Mutating a minibinder against an Asgard pantetheine-phosphate adenylyltransferase

The starting design was a 74-residue minibinder that laid its first strand alongside a strand of its target, pantetheine-phosphate adenylyltransferase from the Asgard group, while its helices covered the neighboring surface. All structures and binding outcomes here were computed, not measured.

Target sequence: MTKNIEYQFEYGCLGGTFDRLHGGHKLLLKVAFKLAKKVLIGITTDNLAKNGKEIPELIWNFKKRAKDVTDFLHSLGVSDDRIDIKPLSRATQYADEIPEIGVIVLSPETYGRLLEINDIRRNNDLDELIAIAIPYHRDENGKIVSSKTFRELELKLEQQKKQKDDDASL

Starting design: MSEEDKRKYLIIVLNKKGEAVAAYQVPASEVLDNLDLLDFVKNAIKNRGPSVGGVSPQEAAAEFKEQQELLKKQ

The two are predicted to dock like this:
Amino acid sequence: MTKNIEYQFEYGCLGGTFDRLHGGHKLLLKVAFKLAKKVLIGITTDNLAKNGKEIPELIWNFKKRAKDVTDFLHSLGVSDDRIDIKPLSRATQYADEIPEIGVIVLSPETYGRLLEINDIRRNNDLDELIAIAIPYHRDENGKIVSSKTFRELELKLEQQKKQKDDDASL
Amino acid sequence: MSEEDKRKYLIIVLNKKGEAVAAYQVPASEVLDNLDLLDFVKNAIKNRGPSVGGVSPQEAAAEFKEQQELLKKQ
């Protein structure tokens, strides 16, 4: 028994680093696959992912980040024929050139891309995109929960474990 | 039921000019099953409905832009 599933778009997209997949990433993905039958997921190359980061060596590699996205989508029952993961080497890549894409899902980190993408699409005689923007969660202290939050927590916990191990050796 | 399961998230529809035209709140756990979300987005794309979910599009866009600015300063 199958439901008739109605999607607003045949093809949607989103881009990101998807390092340490968190609730904000998961919500972006859920919304994209709710609205579009097929979704292109641009996952940054290692070089682009590390650009401008405070501790770039903590960024997981592309293979790991892509696998975590795929595993999450499979856990939701999303079939492989709906998932199109591609390495993103430029911020507007694919969304600016694939005619069938009708919608982009944006995080606070990618918000500024809509106008840039739509300028390029107009110059190529393509239909412009609309966007779905999704703010990140704020914790009890009002702090934005992001991948940086989790990288910093992991570093702190490693330092605390090393301190305890050193103290115990005395 | 955890507090994360009850937490509502903003979903903001931007038109082709990047202007917020609608905002919707839904718990993250309900997104895939929420049929009203599809109708909400459909109506927002056609510029035919007021904001629903208790937050104006302008207030939702302000929160989103604030987060963008804070993340740039890291």

Binder residues Ile12 and Leu14 made backbone hydrogen bonds with target Ala133 and Ala131. The binder's first two helices rested around target Lys30, Val31, Lys34 and Leu35, and the third lay across the target loops bearing Pro108, Pro135 and Arg138.

The first mutant, G18N, was predicted to be deleterious. This binder loop glycine had only grazed target Tyr111, Leu114 and Leu115, whereas asparagine packed against both leucines. Some contacts with target Lys30 and Val31 were lost elsewhere, which may have outweighed that gain.

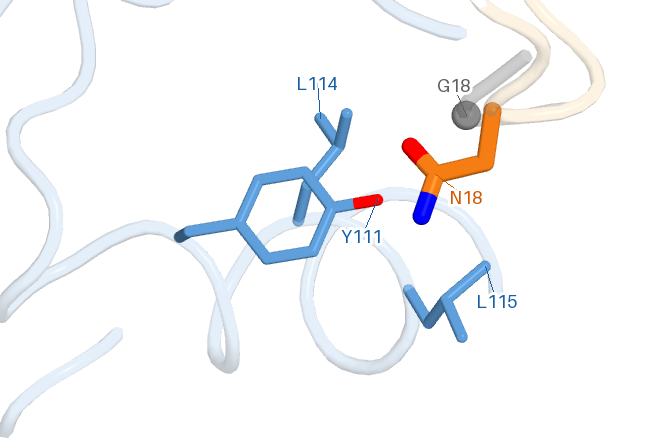
G18N, with the old residue in gray, the new in orange, and target Tyr111, Leu114 and Leu115 in blue. The close-ups each come from a single predicted structure, whose polar contacts are dashed; some don't hold up in repeat predictions, and the text doesn't count them.

I12P was strongly disfavored by the calculation. Proline kept a backbone hydrogen bond and packing with target Ala133 but no longer reached Pro135. Its ring also restricts the backbone, which probably suited this paired strand poorly.

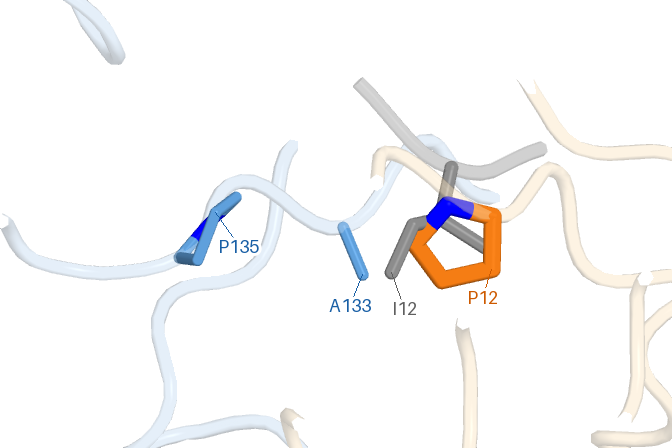
I12P beside target Ala133 and Pro135.

With R7L+I12F, predicted affinity decreased. Leucine gave a binder loop a new contact with target Leu153, while phenylalanine kept the strand pairing and touched target Pro135 but stopped packing against Ala133. Either mutation could have been responsible.

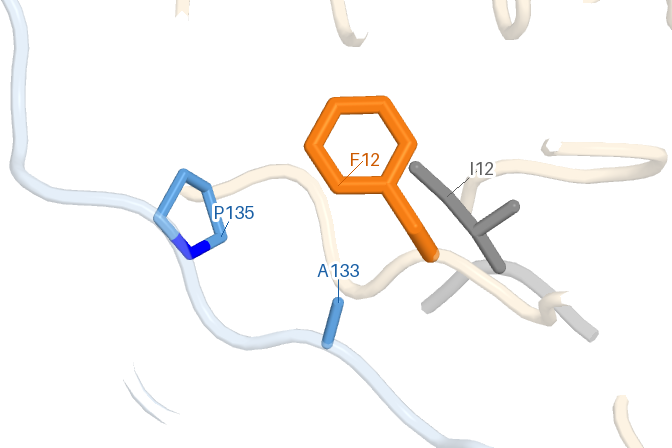
I12F beside target Ala133 and Pro135.

L71Y was predicted to be neutral and was not kept. On the third helix, tyrosine preserved leucine's contacts with target Pro108, Glu109 and Tyr136, though not Ile144, suggesting that a ring was tolerated here without adding much.

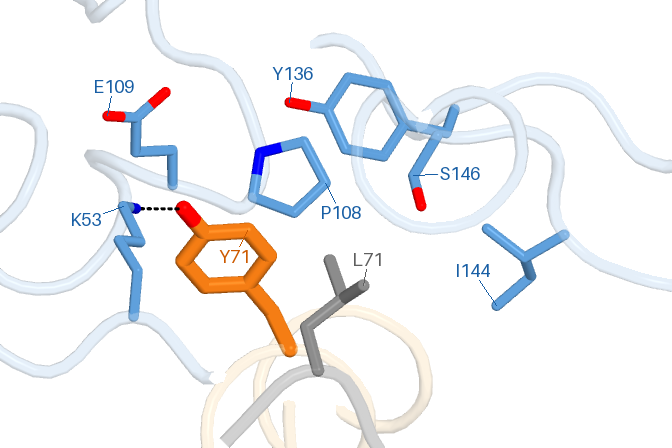
L71Y among target Pro108, Glu109, Tyr136 and Ile144.

Q67L was expected to hurt. Glutamine, also on the third helix, had nestled among target Pro108, Pro135, Tyr136 and Ile144 and hydrogen-bonded to the Tyr136 backbone. Leucine's side chain cannot make that bond, and in a shifted pose it met target Tyr111 and Ala133 instead.

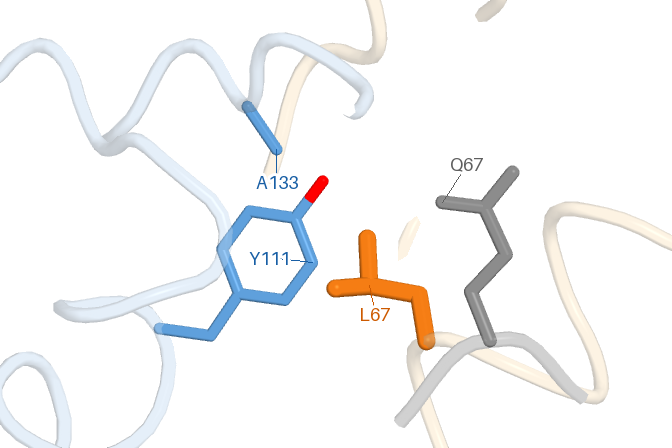
Q67L near target Tyr111 and Ala133, with the old binder laid onto the new pose.

Q67R was predicted to be strongly deleterious. The binder could not be placed reliably, so there were no new contacts to interpret. Arginine may have been too long for the site that glutamine occupied.

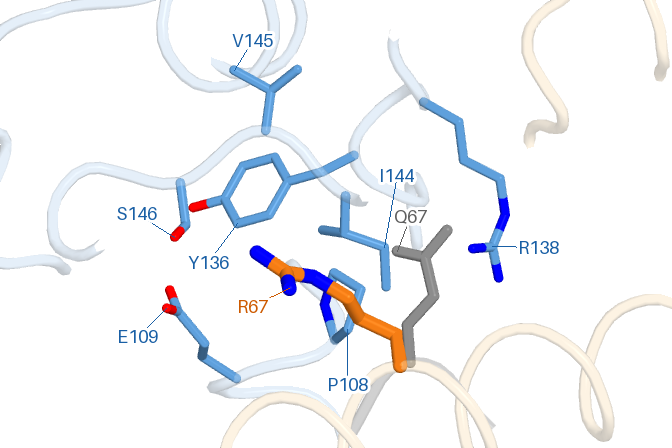
Q67R with target Pro108, Tyr136, Arg138 and Ile144.

L14F was predicted to be beneficial and replaced the start as the best design so far. Phenylalanine kept the backbone bond to target Ala131 and packing with Ala131 and Ala133, but gave up Tyr111 and Leu114. Elsewhere, binder Phe64 gained target Leu106 and binder Glu4 bonded to the backbone of target Gly23, so the benefit may have come from a small resettling of the interface.

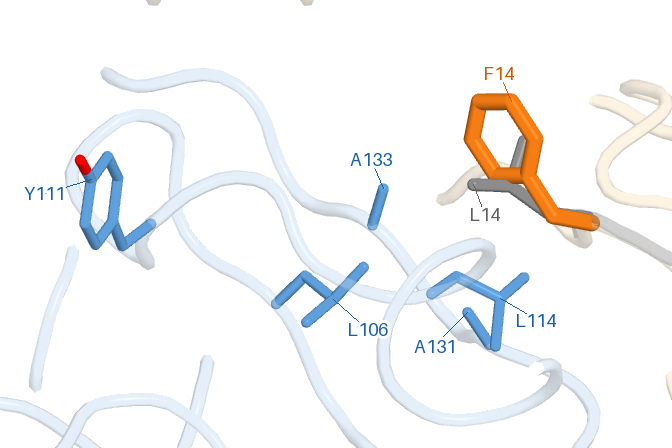
L14F among target Leu106, Tyr111, Leu114, Ala131 and Ala133.

On that background, I12V sharply decreased predicted affinity. Valine held the backbone bond to target Ala133 but lost the packing against both Ala133 and Pro135. Although well suited to strands, it is one carbon smaller than isoleucine and apparently lacked the reach.

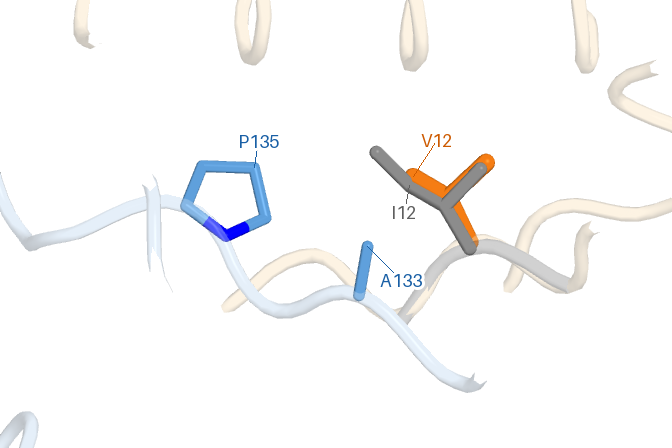
I12V beside target Ala133 and Pro135.

Q67L, tried again with Phe14 present, was strongly disfavored by the calculation. This time leucine stayed against target Pro108, Tyr136 and Ile144, but lost Pro135 and the bond to the Tyr136 backbone. Hydrophobic packing seemed a poor substitute for glutamine's amide.

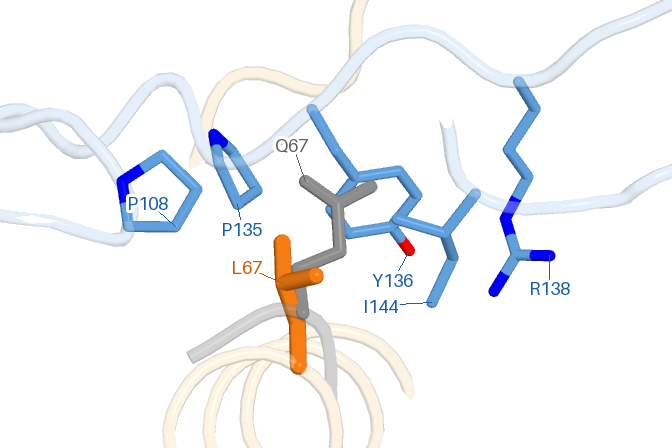
Q67L among target Pro108, Pro135, Tyr136 and Ile144.

E4I+E63R was expected to hurt. Binder loop residue Glu4 had touched target Gly23, and third-helix Glu63 had touched target Pro135 and formed a salt bridge with Arg138. Neither replacement held a lasting contact. Repulsion between the arginines was a plausible cause, though this mutant did not isolate it.

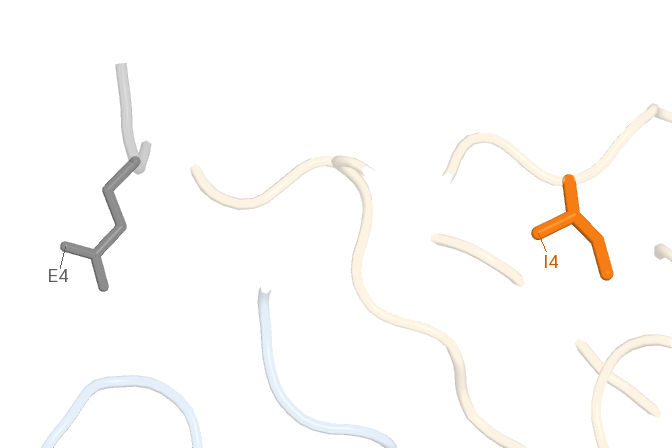
E4I, with the old binder laid onto the new pose and no target residue close enough to draw.

L10F+Q74F was predicted to be deleterious. In the binder's strand, Phe10 touched target Pro135 just as leucine had, while at the chain's end Phe74 lost glutamine's contact with target Lys148. Neither ring found a new partner, and their effects could not be separated.

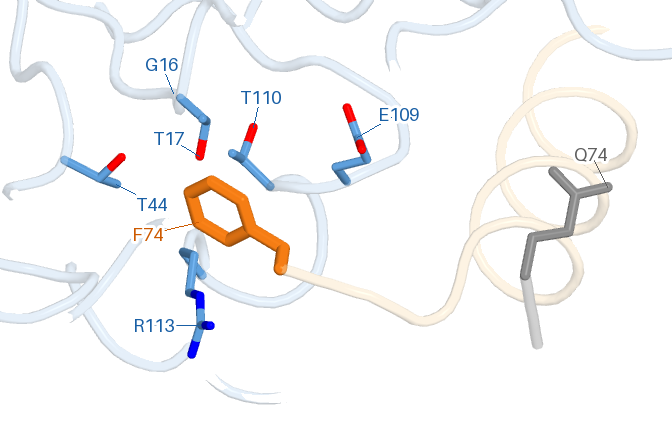
Q74F near target Glu109, Thr110 and Arg113, with the old binder laid onto the new pose.

With K8R+L38I, predicted affinity increased, and both mutations joined L14F in the best design so far. Strand position 8 had no stable target contact before or after. On the second helix, Ile38 kept target Lys34 and let go of Leu35. These contacts did not explain the gain, and neither mutation could be credited alone.

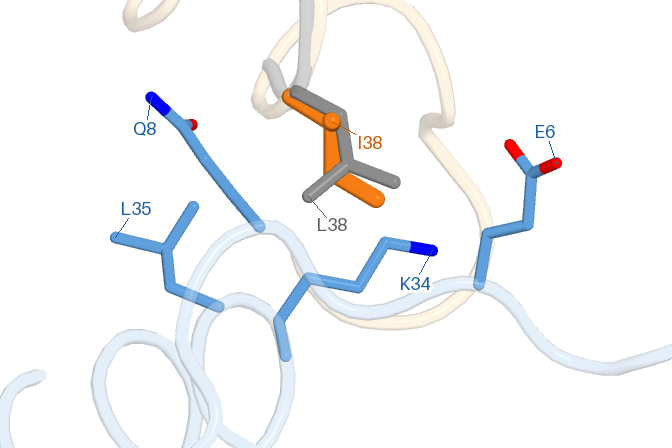
L38I among target Glu6, Gln8, Lys34 and Leu35.

I12L+P27T was disfavored by the calculation. Leucine retained the bond and packing with target Ala133 but missed Pro135, while position 27, on the binder's second strand, stayed off the interface. Isoleucine's shape may therefore matter as well as its size, although P27T could have contributed.

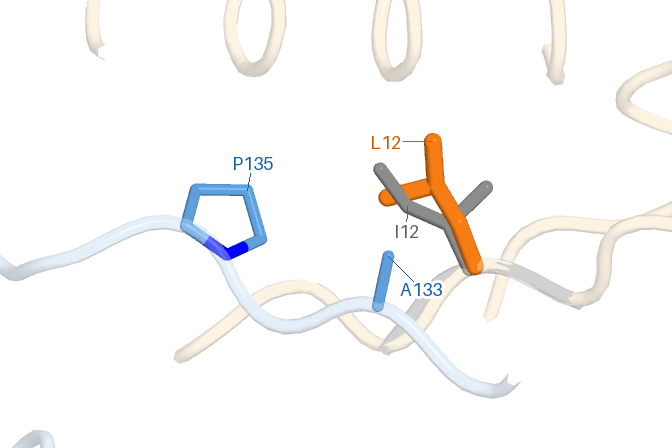
I12L beside target Ala133 and Pro135.

R7S decreased predicted affinity. The binder's loop arginine had by now come to lie against target His137, which serine only brushed. A long side chain was probably needed to span that gap.

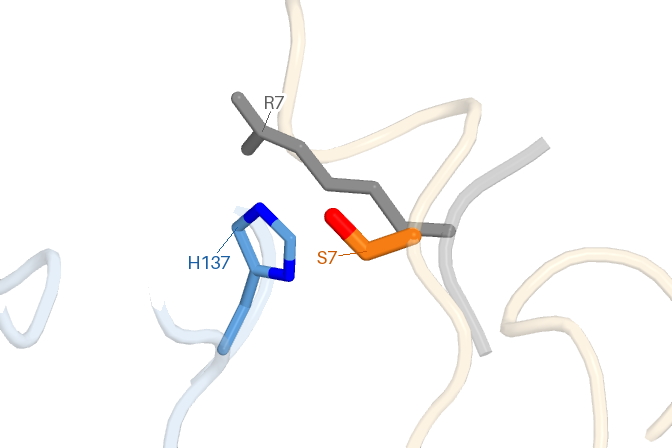
R7S beside target His137.

L32M+E63Y was predicted to be strongly deleterious. On the first helix, methionine kept target Lys30 and the backbone bond to Lys34 but lost Leu76. Binder Tyr63 still touched target Pro135, but traded the Arg138 salt bridge for a hydrogen bond. Either loss may have mattered.

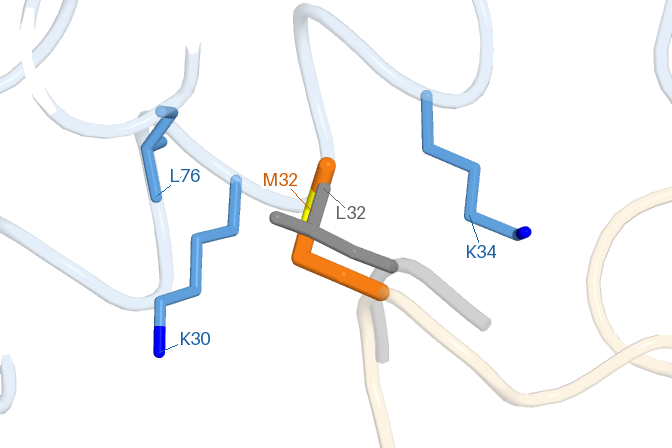
L32M among target Lys30, Lys34 and Leu76.

E69R left predicted affinity about the same and was not carried forward. Neither side chain at this third-helix position engaged the target steadily. The salt bridge from binder Glu66 to target Arg138 disappeared, suggesting that it was dispensable.

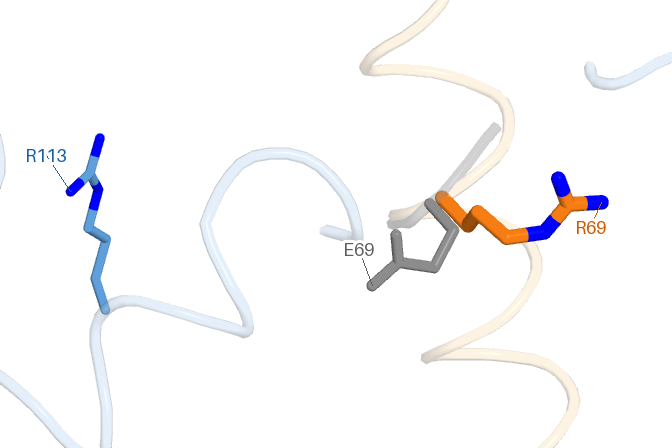
E69R near target Arg113.

E63I was expected to hurt badly. Isoleucine lost both the packing against target Pro135 and the salt bridge to Arg138. As a lone mutation it isolated the value of Glu63, and a need for negative charge there would also fit the arginine and tyrosine mutants.

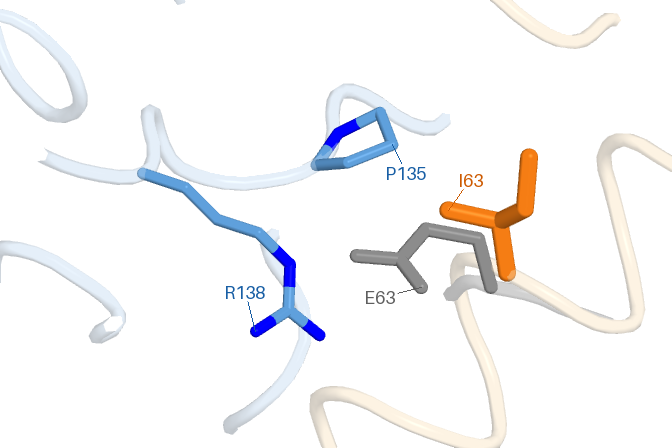
E63I with target Pro135 and Arg138.

With V41K+Q67A, predicted affinity decreased sharply. On the binder's second helix, valine had rested against target Gln8, Leu35 and Ile132. Lysine hydrogen-bonded to the backbone of target Gln8 and touched Phe9, but left Leu35 and Ile132, a hydrophobic patch likely to suit its charge poorly. Binder Ala67 kept only target Pro108, losing the rest of glutamine's packing and the bond to the Tyr136 backbone. That loss fitted the other mutants at position 67, although either mutation could have contributed here.

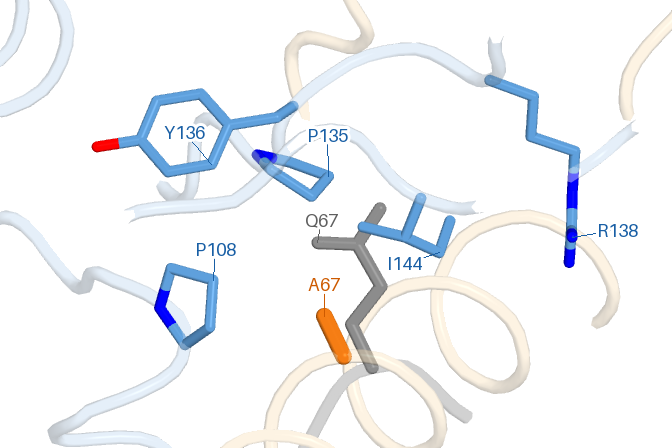
Q67A among target Pro108, Pro135, Tyr136 and Ile144.

The best design overall carried K8R+L14F+L38I. The calculation strongly favored it over the start, and its interface was predicted with confidence.

Final design: MSEEDKRRYLIIVFNKKGEAVAAYQVPASEVLDNLDLIDFVKNAIKNRGPSVGGVSPQEAAAEFKEQQELLKKQ

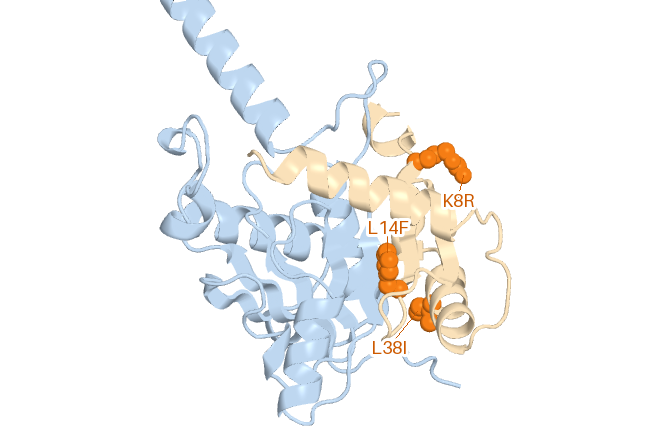
The final complex, with the target in pale blue, the binder in pale orange, and the side chains changed by K8R+L14F+L38I as orange spheres.

For this target, the predictions favored a binder strand paired with target Ala131 and Ala133, with phenylalanine preferred to leucine at binder position 14. At position 12 they favored isoleucine, the only residue tried there that packed against both target Ala133 and Pro135. On the third helix they favored polar partners: Glu63 for the charge of target Arg138, and Gln67 for the backbone of target Tyr136. Binder Arg7 was preferred to serine beside target His137, and binder Arg8 and Ile38 were favored as a pair.

Hydrophobic packing from binder Leu32, Val41, Phe64 and Leu71 also supported the modelled interface, although only Leu71 was varied alone, and it tolerated tyrosine. The changes to avoid, by these predictions, were reshaping Ile12, removing the acid at position 63 and replacing the amide at position 67.